# Side-chain replacements in a minibinder for a DUF3768 protein

The target is a DUF3768 domain-containing protein from Roseobacteraceae.

Target sequence: MRFPEKRGEAQPIGGKRSTRPDRITTRRPEMAEVMDKTQVIAGQNDLVRTALADSQANREAKEKGIRFQFVWTPGVNAKLLQTGKIAQLATAIASFDGFTEDNDPYKQRDFFSTEVEGTKVFVKIDYYDRELRGGSEDPTDPAQTVRVITAMLPNEY

Starting binder: GEILELGLNLVFELPGTGKIIEIDIDEEVYREDFENAESEEELKELFREAFEETVNSREDIKSSASPEYLEIVFLIMFLNLKSALR

Modelled complex:
Amino acid sequence: MRFPEKRGEAQPIGGKRSTRPDRITTRRPEMAEVMDKTQVIAGQNDLVRTALADSQANREAKEKGIRFQFVWTPGVNAKLLQTGKIAQLATAIASFDGFTEDNDPYKQRDFFSTEVEGTKVFVKIDYYDRELRGGSEDPTDPAQTVRVITAMLPNEY
Amino acid sequence: GEILELGLNLVFELPGTGKIIEIDIDEEVYREDFENAESEEELKELFREAFEETVNSREDIKSSASPEYLEIVFLIMFLNLKSALR
């Protein structure tokens, strides 16, 4: 099982050609644009998972047009949902604040591990297009993105 | 500040269906009932009535979601309602 370092897509453009040094200023805008998108993605992820337990966050997500789904694996269903612990699961997801540089090196805040009533749970947010046929081409754009929050046991990852 | 909206909306996808479902409970219809509830138990009963009335009017939800998943959706939305009324 591989977490922060494997979750962080490098998002490298594959060593694309940068034009030679005759345009140094151009490289700075590209770095700034990448950081802006990361902050937007992380903020949207925080908003949708907070919405699982907080009505203001839910309303804000709706106002911003941010679509999300909450799904769970058979293991989570058996250990937590069928035993009546959905409120604790939703609250743990919504209130998680344990992101660090080690476990979230790309700062997208889209994968973490938490514990609910003694059960370890992995939580992952994925960005799909609206037809759910593949990944969103721009996760910052709510009009073309559906976020899927998945709760799973470590052996189901 | 004052909370003017209860936020009684949840968008979800049922595992294995690929369908996105939205449940939106009409706050204008139910707000006074929820705000005047005298206990968490009464609030939960009132909210279950509102939830069931909303879901029972939606054939796409009833044909797509198992009773077990709908109970989970209900409990998540109830957690949101309690948050709004604090």

Nothing here is measured: all structures and effects on binding are a model's predictions.

## Glu13→Pro/Ile72→Met

What happens with proline in the binder's first strand and methionine in its fourth helix?

Result: Predicted binding is weaker. Originally, Glu13 hydrogen-bonds to target Gln69, and Ile72 rests against target Trp72, Leu81 and Ile86. The mutant cannot be placed reliably, so its contacts are unknown. Proline may disturb the strand, but either replacement could be responsible.

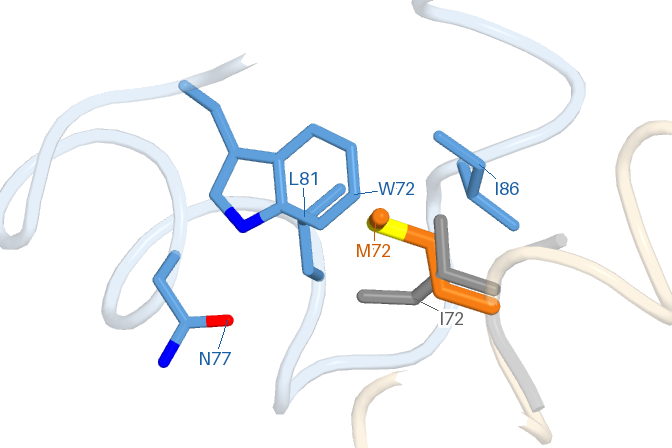
Ile72→Met laid onto the earlier pose, with the old side chain gray, the new one orange, and target Trp72, Leu81 and Ile86 blue. Dashes in these pictures mark polar contacts in a single prediction; the text follows the consensus of the predictions, so the two can differ.

## Asn9→Asp/Val11→Leu

How does the first strand take a negative charge and a longer hydrophobic side chain?

Result: The pair is expected to help and is carried forward. Asp9 keeps asparagine's backbone hydrogen bond to target Asn58 and its contact with target Lys62. Where Val11 only grazes target Phe68, Leu11, in a shifted pose, meets target Arg67 and Phe68 and pairs backbones with the latter. Neither replacement can take sole credit.

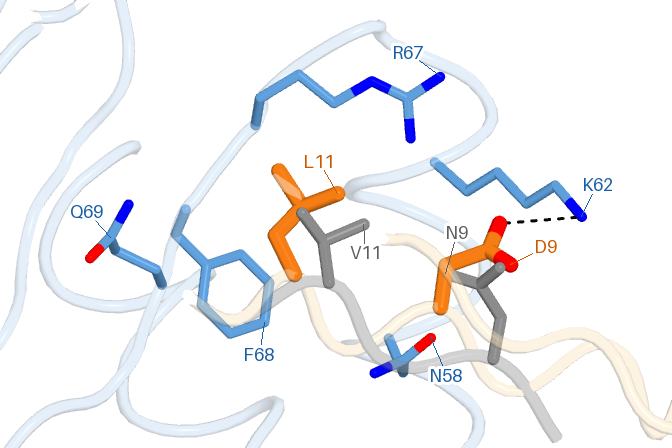
Asn9→Asp/Val11→Leu beside target Asn58, Lys62, Arg67 and Phe68.

## Leu11→Val/Tyr69→Trp

What if valine returns while the fourth helix gains a larger ring?

Result: This mutant has weaker predicted binding than the best design so far. Val11 loses leucine's packing and its backbone bond to target Phe68. Trp69 only brushes target Trp72, against which tyrosine sits well. Either loosening could explain the decline.

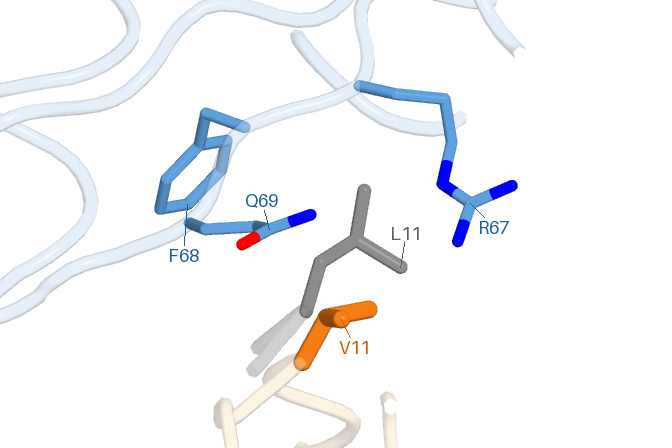
Leu11→Val beside target Arg67, Phe68 and Gln69.

## Asn80→Thr/Ser83→Leu

Can threonine and leucine stand in near the end of the fourth helix?

Result: Together they are expected to hurt greatly. Asn80 hydrogen-bonds to the target backbone at Ala51, Leu52 and Ser55, and Ser83 does so at Ser55. The replacements may disrupt this fit, but no dependable pose emerges to show how.

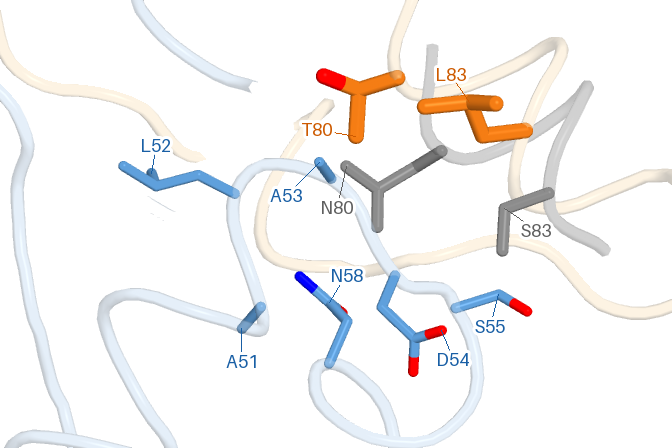
Asn80→Thr/Ser83→Leu near target Ala51 through Ser55 and Asn58.

## Asn80→Leu

What does leucine alone do at binder position 80?

Result: Predicted binding is stronger, and Leu80 is kept. The pose shifts as asparagine's hydrogen bonds give way to packing against target Leu52, Ala53, Asp54 and Asn58. Covering this patch with leucine apparently outweighs those bonds, along with contacts lost elsewhere to target Gln82 and Leu132.

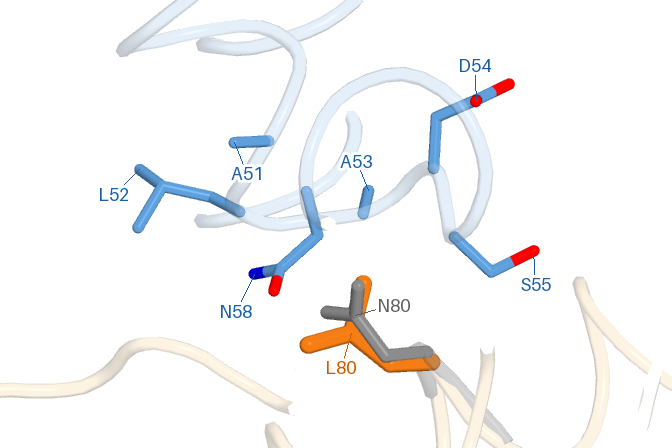
Asn80→Leu near target Leu52, Ala53, Asp54 and Asn58.

## Asp9→Asn

Does it matter whether binder position 9 is charged?

Result: Restoring neutral asparagine makes predicted binding much weaker. Both residues touch target Lys62, and in the shifted pose Asn9 even adds a backbone hydrogen bond to target Asn58. The contacts do not explain the drop, though lost attraction to the positive lysine is a plausible cause.

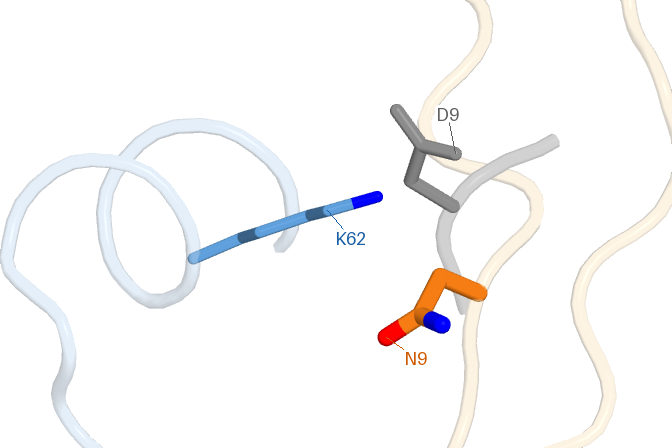
Asp9→Asn beside target Lys62, with the old binder laid onto the new pose.

## Ser66→Tyr/Glu68→Lys

What follows from a tyrosine in a binder loop and a charge reversal in the fourth helix?

Result: The combination is expected to hurt badly. Neither original residue holds a steady target contact. Tyr66 makes none either, and Lys68 just reaches target Gln82. The pose moves, but these sparse contacts leave the loss unexplained.

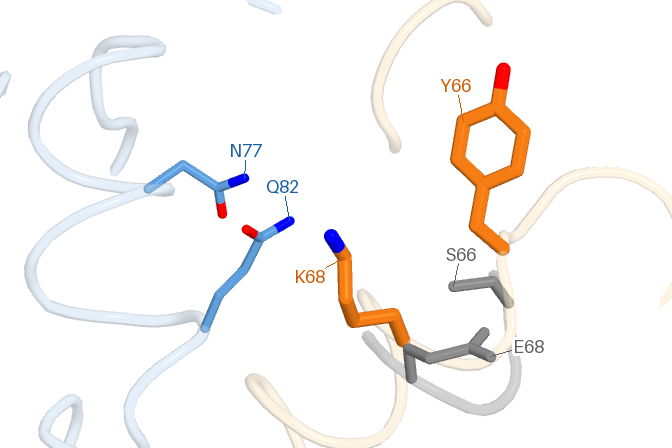
Ser66→Tyr/Glu68→Lys with target Asn77 and Gln82.

## Ile72→Gln

How does a polar amide fare at binder position 72?

Result: Predicted binding is far weaker, so isoleucine stays. Gln72 keeps contact with target Leu81 and Ile86 and hydrogen-bonds to the former's backbone, but loses target Trp72. The pose shifts, and binder Asp24 loses its salt bridge to target Lys62. The new bond seemingly cannot repay these losses.

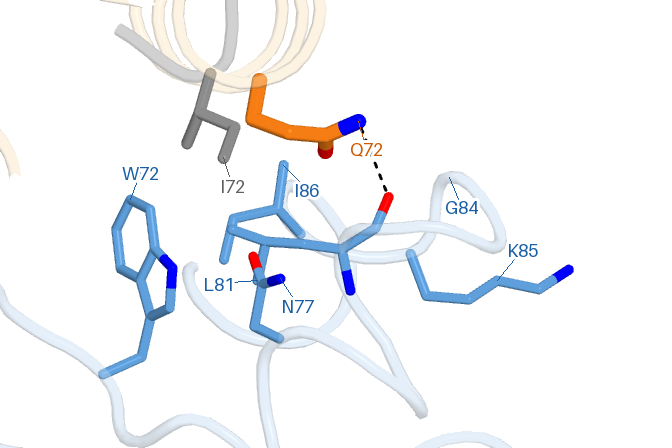
Ile72→Gln among target Trp72, Leu81 and Ile86.

## Leu11→Val/Ile72→Gln

What if the same glutamine comes with valine in the first strand?

Result: Predicted binding is stronger, making this the best design so far. The pose shifts: Leu11's contacts with target Asn58, Arg67 and Phe68 give way to Val11 touching target Gln69 and pairing backbones with target Phe70. Gln72 retains all of isoleucine's partners, adds target Gly84, and hydrogen-bonds to the target backbone at Ile86 and Ala87.

Only Val11 separates this mutant from the previous one. It probably lets the strand settle where the helix can satisfy glutamine's amide without giving up packing.

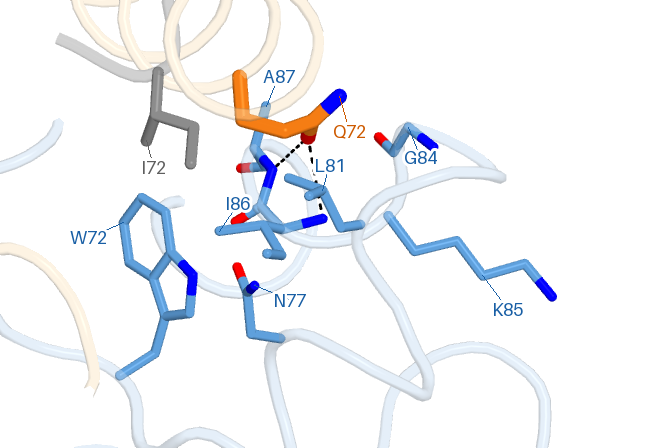
Ile72→Gln among target Trp72, Leu81, Gly84, Ile86 and Ala87.

## Gln72→Leu/Leu80→Asn

Can the polar and hydrophobic roles at these two helix positions be exchanged?

Result: The exchange is expected to hurt severely. Leu72 touches target Phe70 and Trp72 but cannot make glutamine's side-chain hydrogen bonds. Asn80 bonds to the target backbone at Ala51 and Ser55, surrendering leucine's packing on target Leu52, Ala53 and Asp54. Both replacements may contribute.

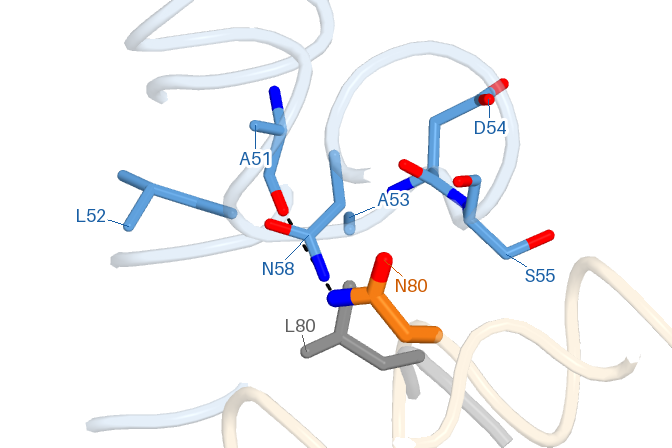
Leu80→Asn near target Ala51 through Ser55 and Asn58.

## Gly7→Asp/Asp9→Asn

What if the negative charge moves from the first strand into the preceding loop?

Result: Much weaker binding is predicted. Gly7 scarcely meets the target, whereas Asp7 lies against target Arg59 and forms a salt bridge with target Lys62. Asn9 loses its own bridge to that lysine while keeping its other contacts. The charge's location may matter, or the loop may need glycine's flexibility.

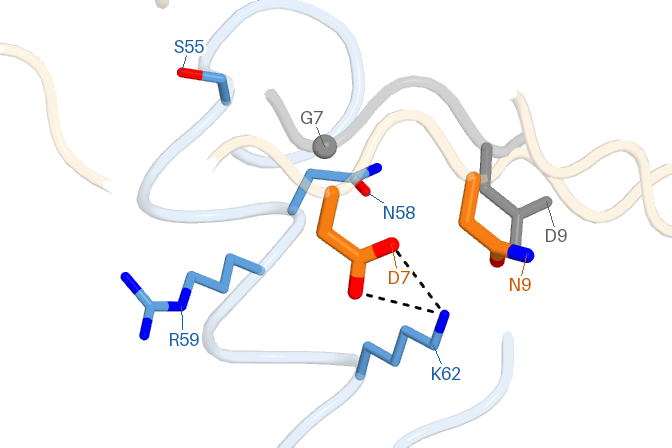
Gly7→Asp/Asp9→Asn beside target Asn58, Arg59 and Lys62.

## Leu6→Val/Leu10→Met

How do two conservative replacements in that loop and strand fare?

Result: They are expected to hurt substantially. Leu6 only skims target Ser55, while Leu10 nestles against target Leu52 and Phe68. That makes position 10 the likelier cause, but the mutant's placement is too uncertain to tell.

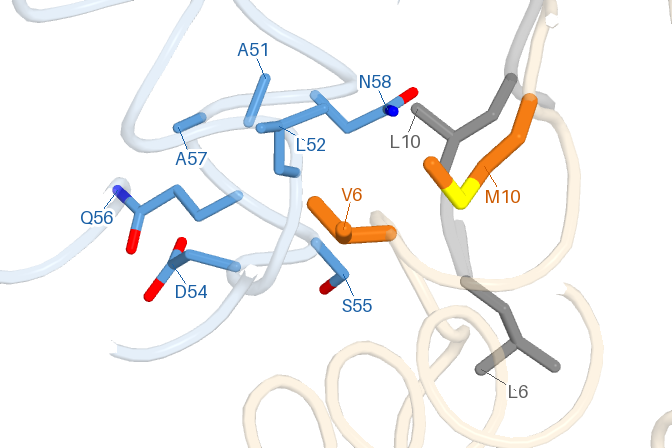
Leu6→Val/Leu10→Met laid onto the earlier pose, near target Leu52, Ser55 and Asn58.

## Ile20→Ser/Gln72→Leu

What comes of serine in the second strand with leucine in the fourth helix?

Result: Predicted binding weakens sharply. Ser20 trades isoleucine's packing on target Gln69 for a hydrogen bond. In a shifted pose, Leu72 still touches target Trp72, Leu81 and Ile86 but lacks glutamine's bonds to the backbone. Both Leu72 mutants suggest that those bonds matter, although neither isolates the replacement.

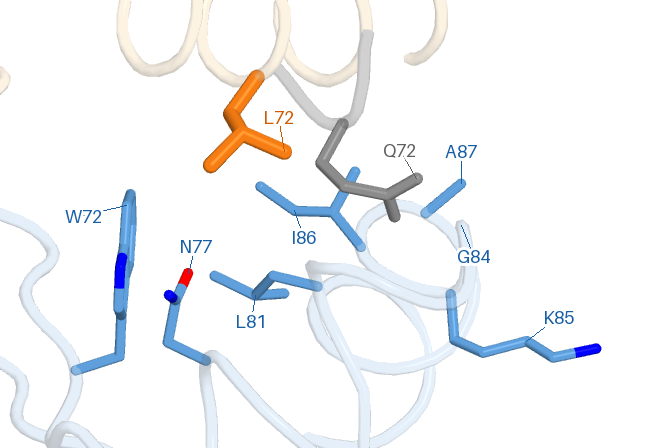
Gln72→Leu among target Trp72, Leu81, Ile86 and Ala87.

## Gly7→Asp/Ser64→Ile

With Asp9 retained, what do aspartate in the loop and isoleucine in the third helix do?

Result: This pair is expected to hurt considerably. Unlike glycine, Asp7 forms a salt bridge with target Lys62, while position 64 has no lasting target contact before or after. Binder Phe12 loses its contact with target Phe70. Replacing glycine may strain the loop, but an indirect effect of Ile64 remains possible.

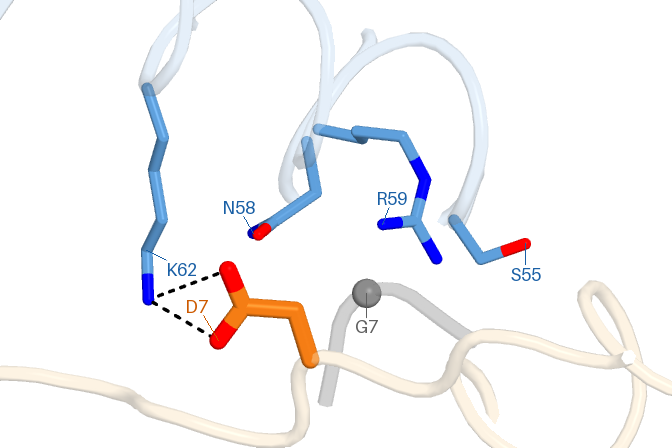
Gly7→Asp near target Ser55, Asn58, Arg59 and Lys62.

## Leu10→Phe

Does an aromatic ring suit binder position 10?

Result: Predicted binding is much weaker. Phe10 keeps leucine's contact with target Leu52 but loses target Phe68. Binder Phe12 and Leu80 also lose their contacts with target Phe70 and Leu52, respectively. The bulkier ring probably fits poorly and unsettles nearby packing.

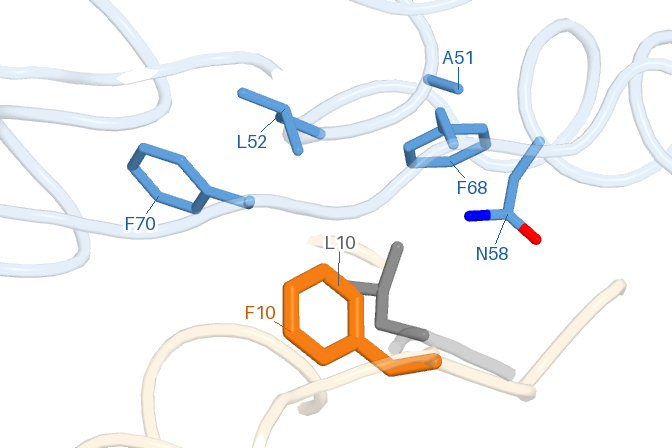
Leu10→Phe among target Leu52, Phe68 and Phe70.

## Asn9→Asp/Ile72→Gln/Asn80→Leu

The best design overall carries these three replacements, with position 11 back at its original valine. Its predicted binding is far stronger than the starting binder's, and its interface is modelled with confidence.

Final binder: GEILELGLDLVFELPGTGKIIEIDIDEEVYREDFENAESEEELKELFREAFEETVNSREDIKSSASPEYLEQVFLIMFLLLKSALR

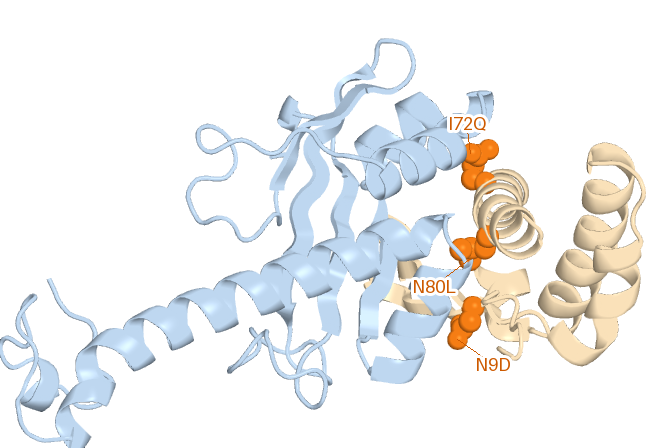
The final complex, with the target pale blue, the binder pale orange, and Asn9→Asp/Ile72→Gln/Asn80→Leu as orange spheres.

The predictions favor a binder that grips this target with a strand and a helix. On the strand, they favor negatively charged Asp9 beside target Lys62, aliphatic Leu10 against target Leu52 and Phe68, and compact Val11, which joins Glu13 in pairing with the backbone of target Phe70.

On the helix, they favor hydrophobic Leu80 against target Leu52, Ala53 and Asp54, and the amide of Gln72 bonded to the target backbone at Ile86 and Ala87, provided Val11 accompanies it. Binder Phe12, Tyr69 and Ile76 add packing around target Trp72.

The predictions argue against neutral asparagine at binder position 9, phenylalanine at 10, and Gln72 combined with Leu11. Asp7, Pro13 and Leu72 also look unfavorable, though each appears only alongside another replacement. An added hydrogen bond or salt bridge is no assurance of stronger predicted binding, especially when packing is lost with it.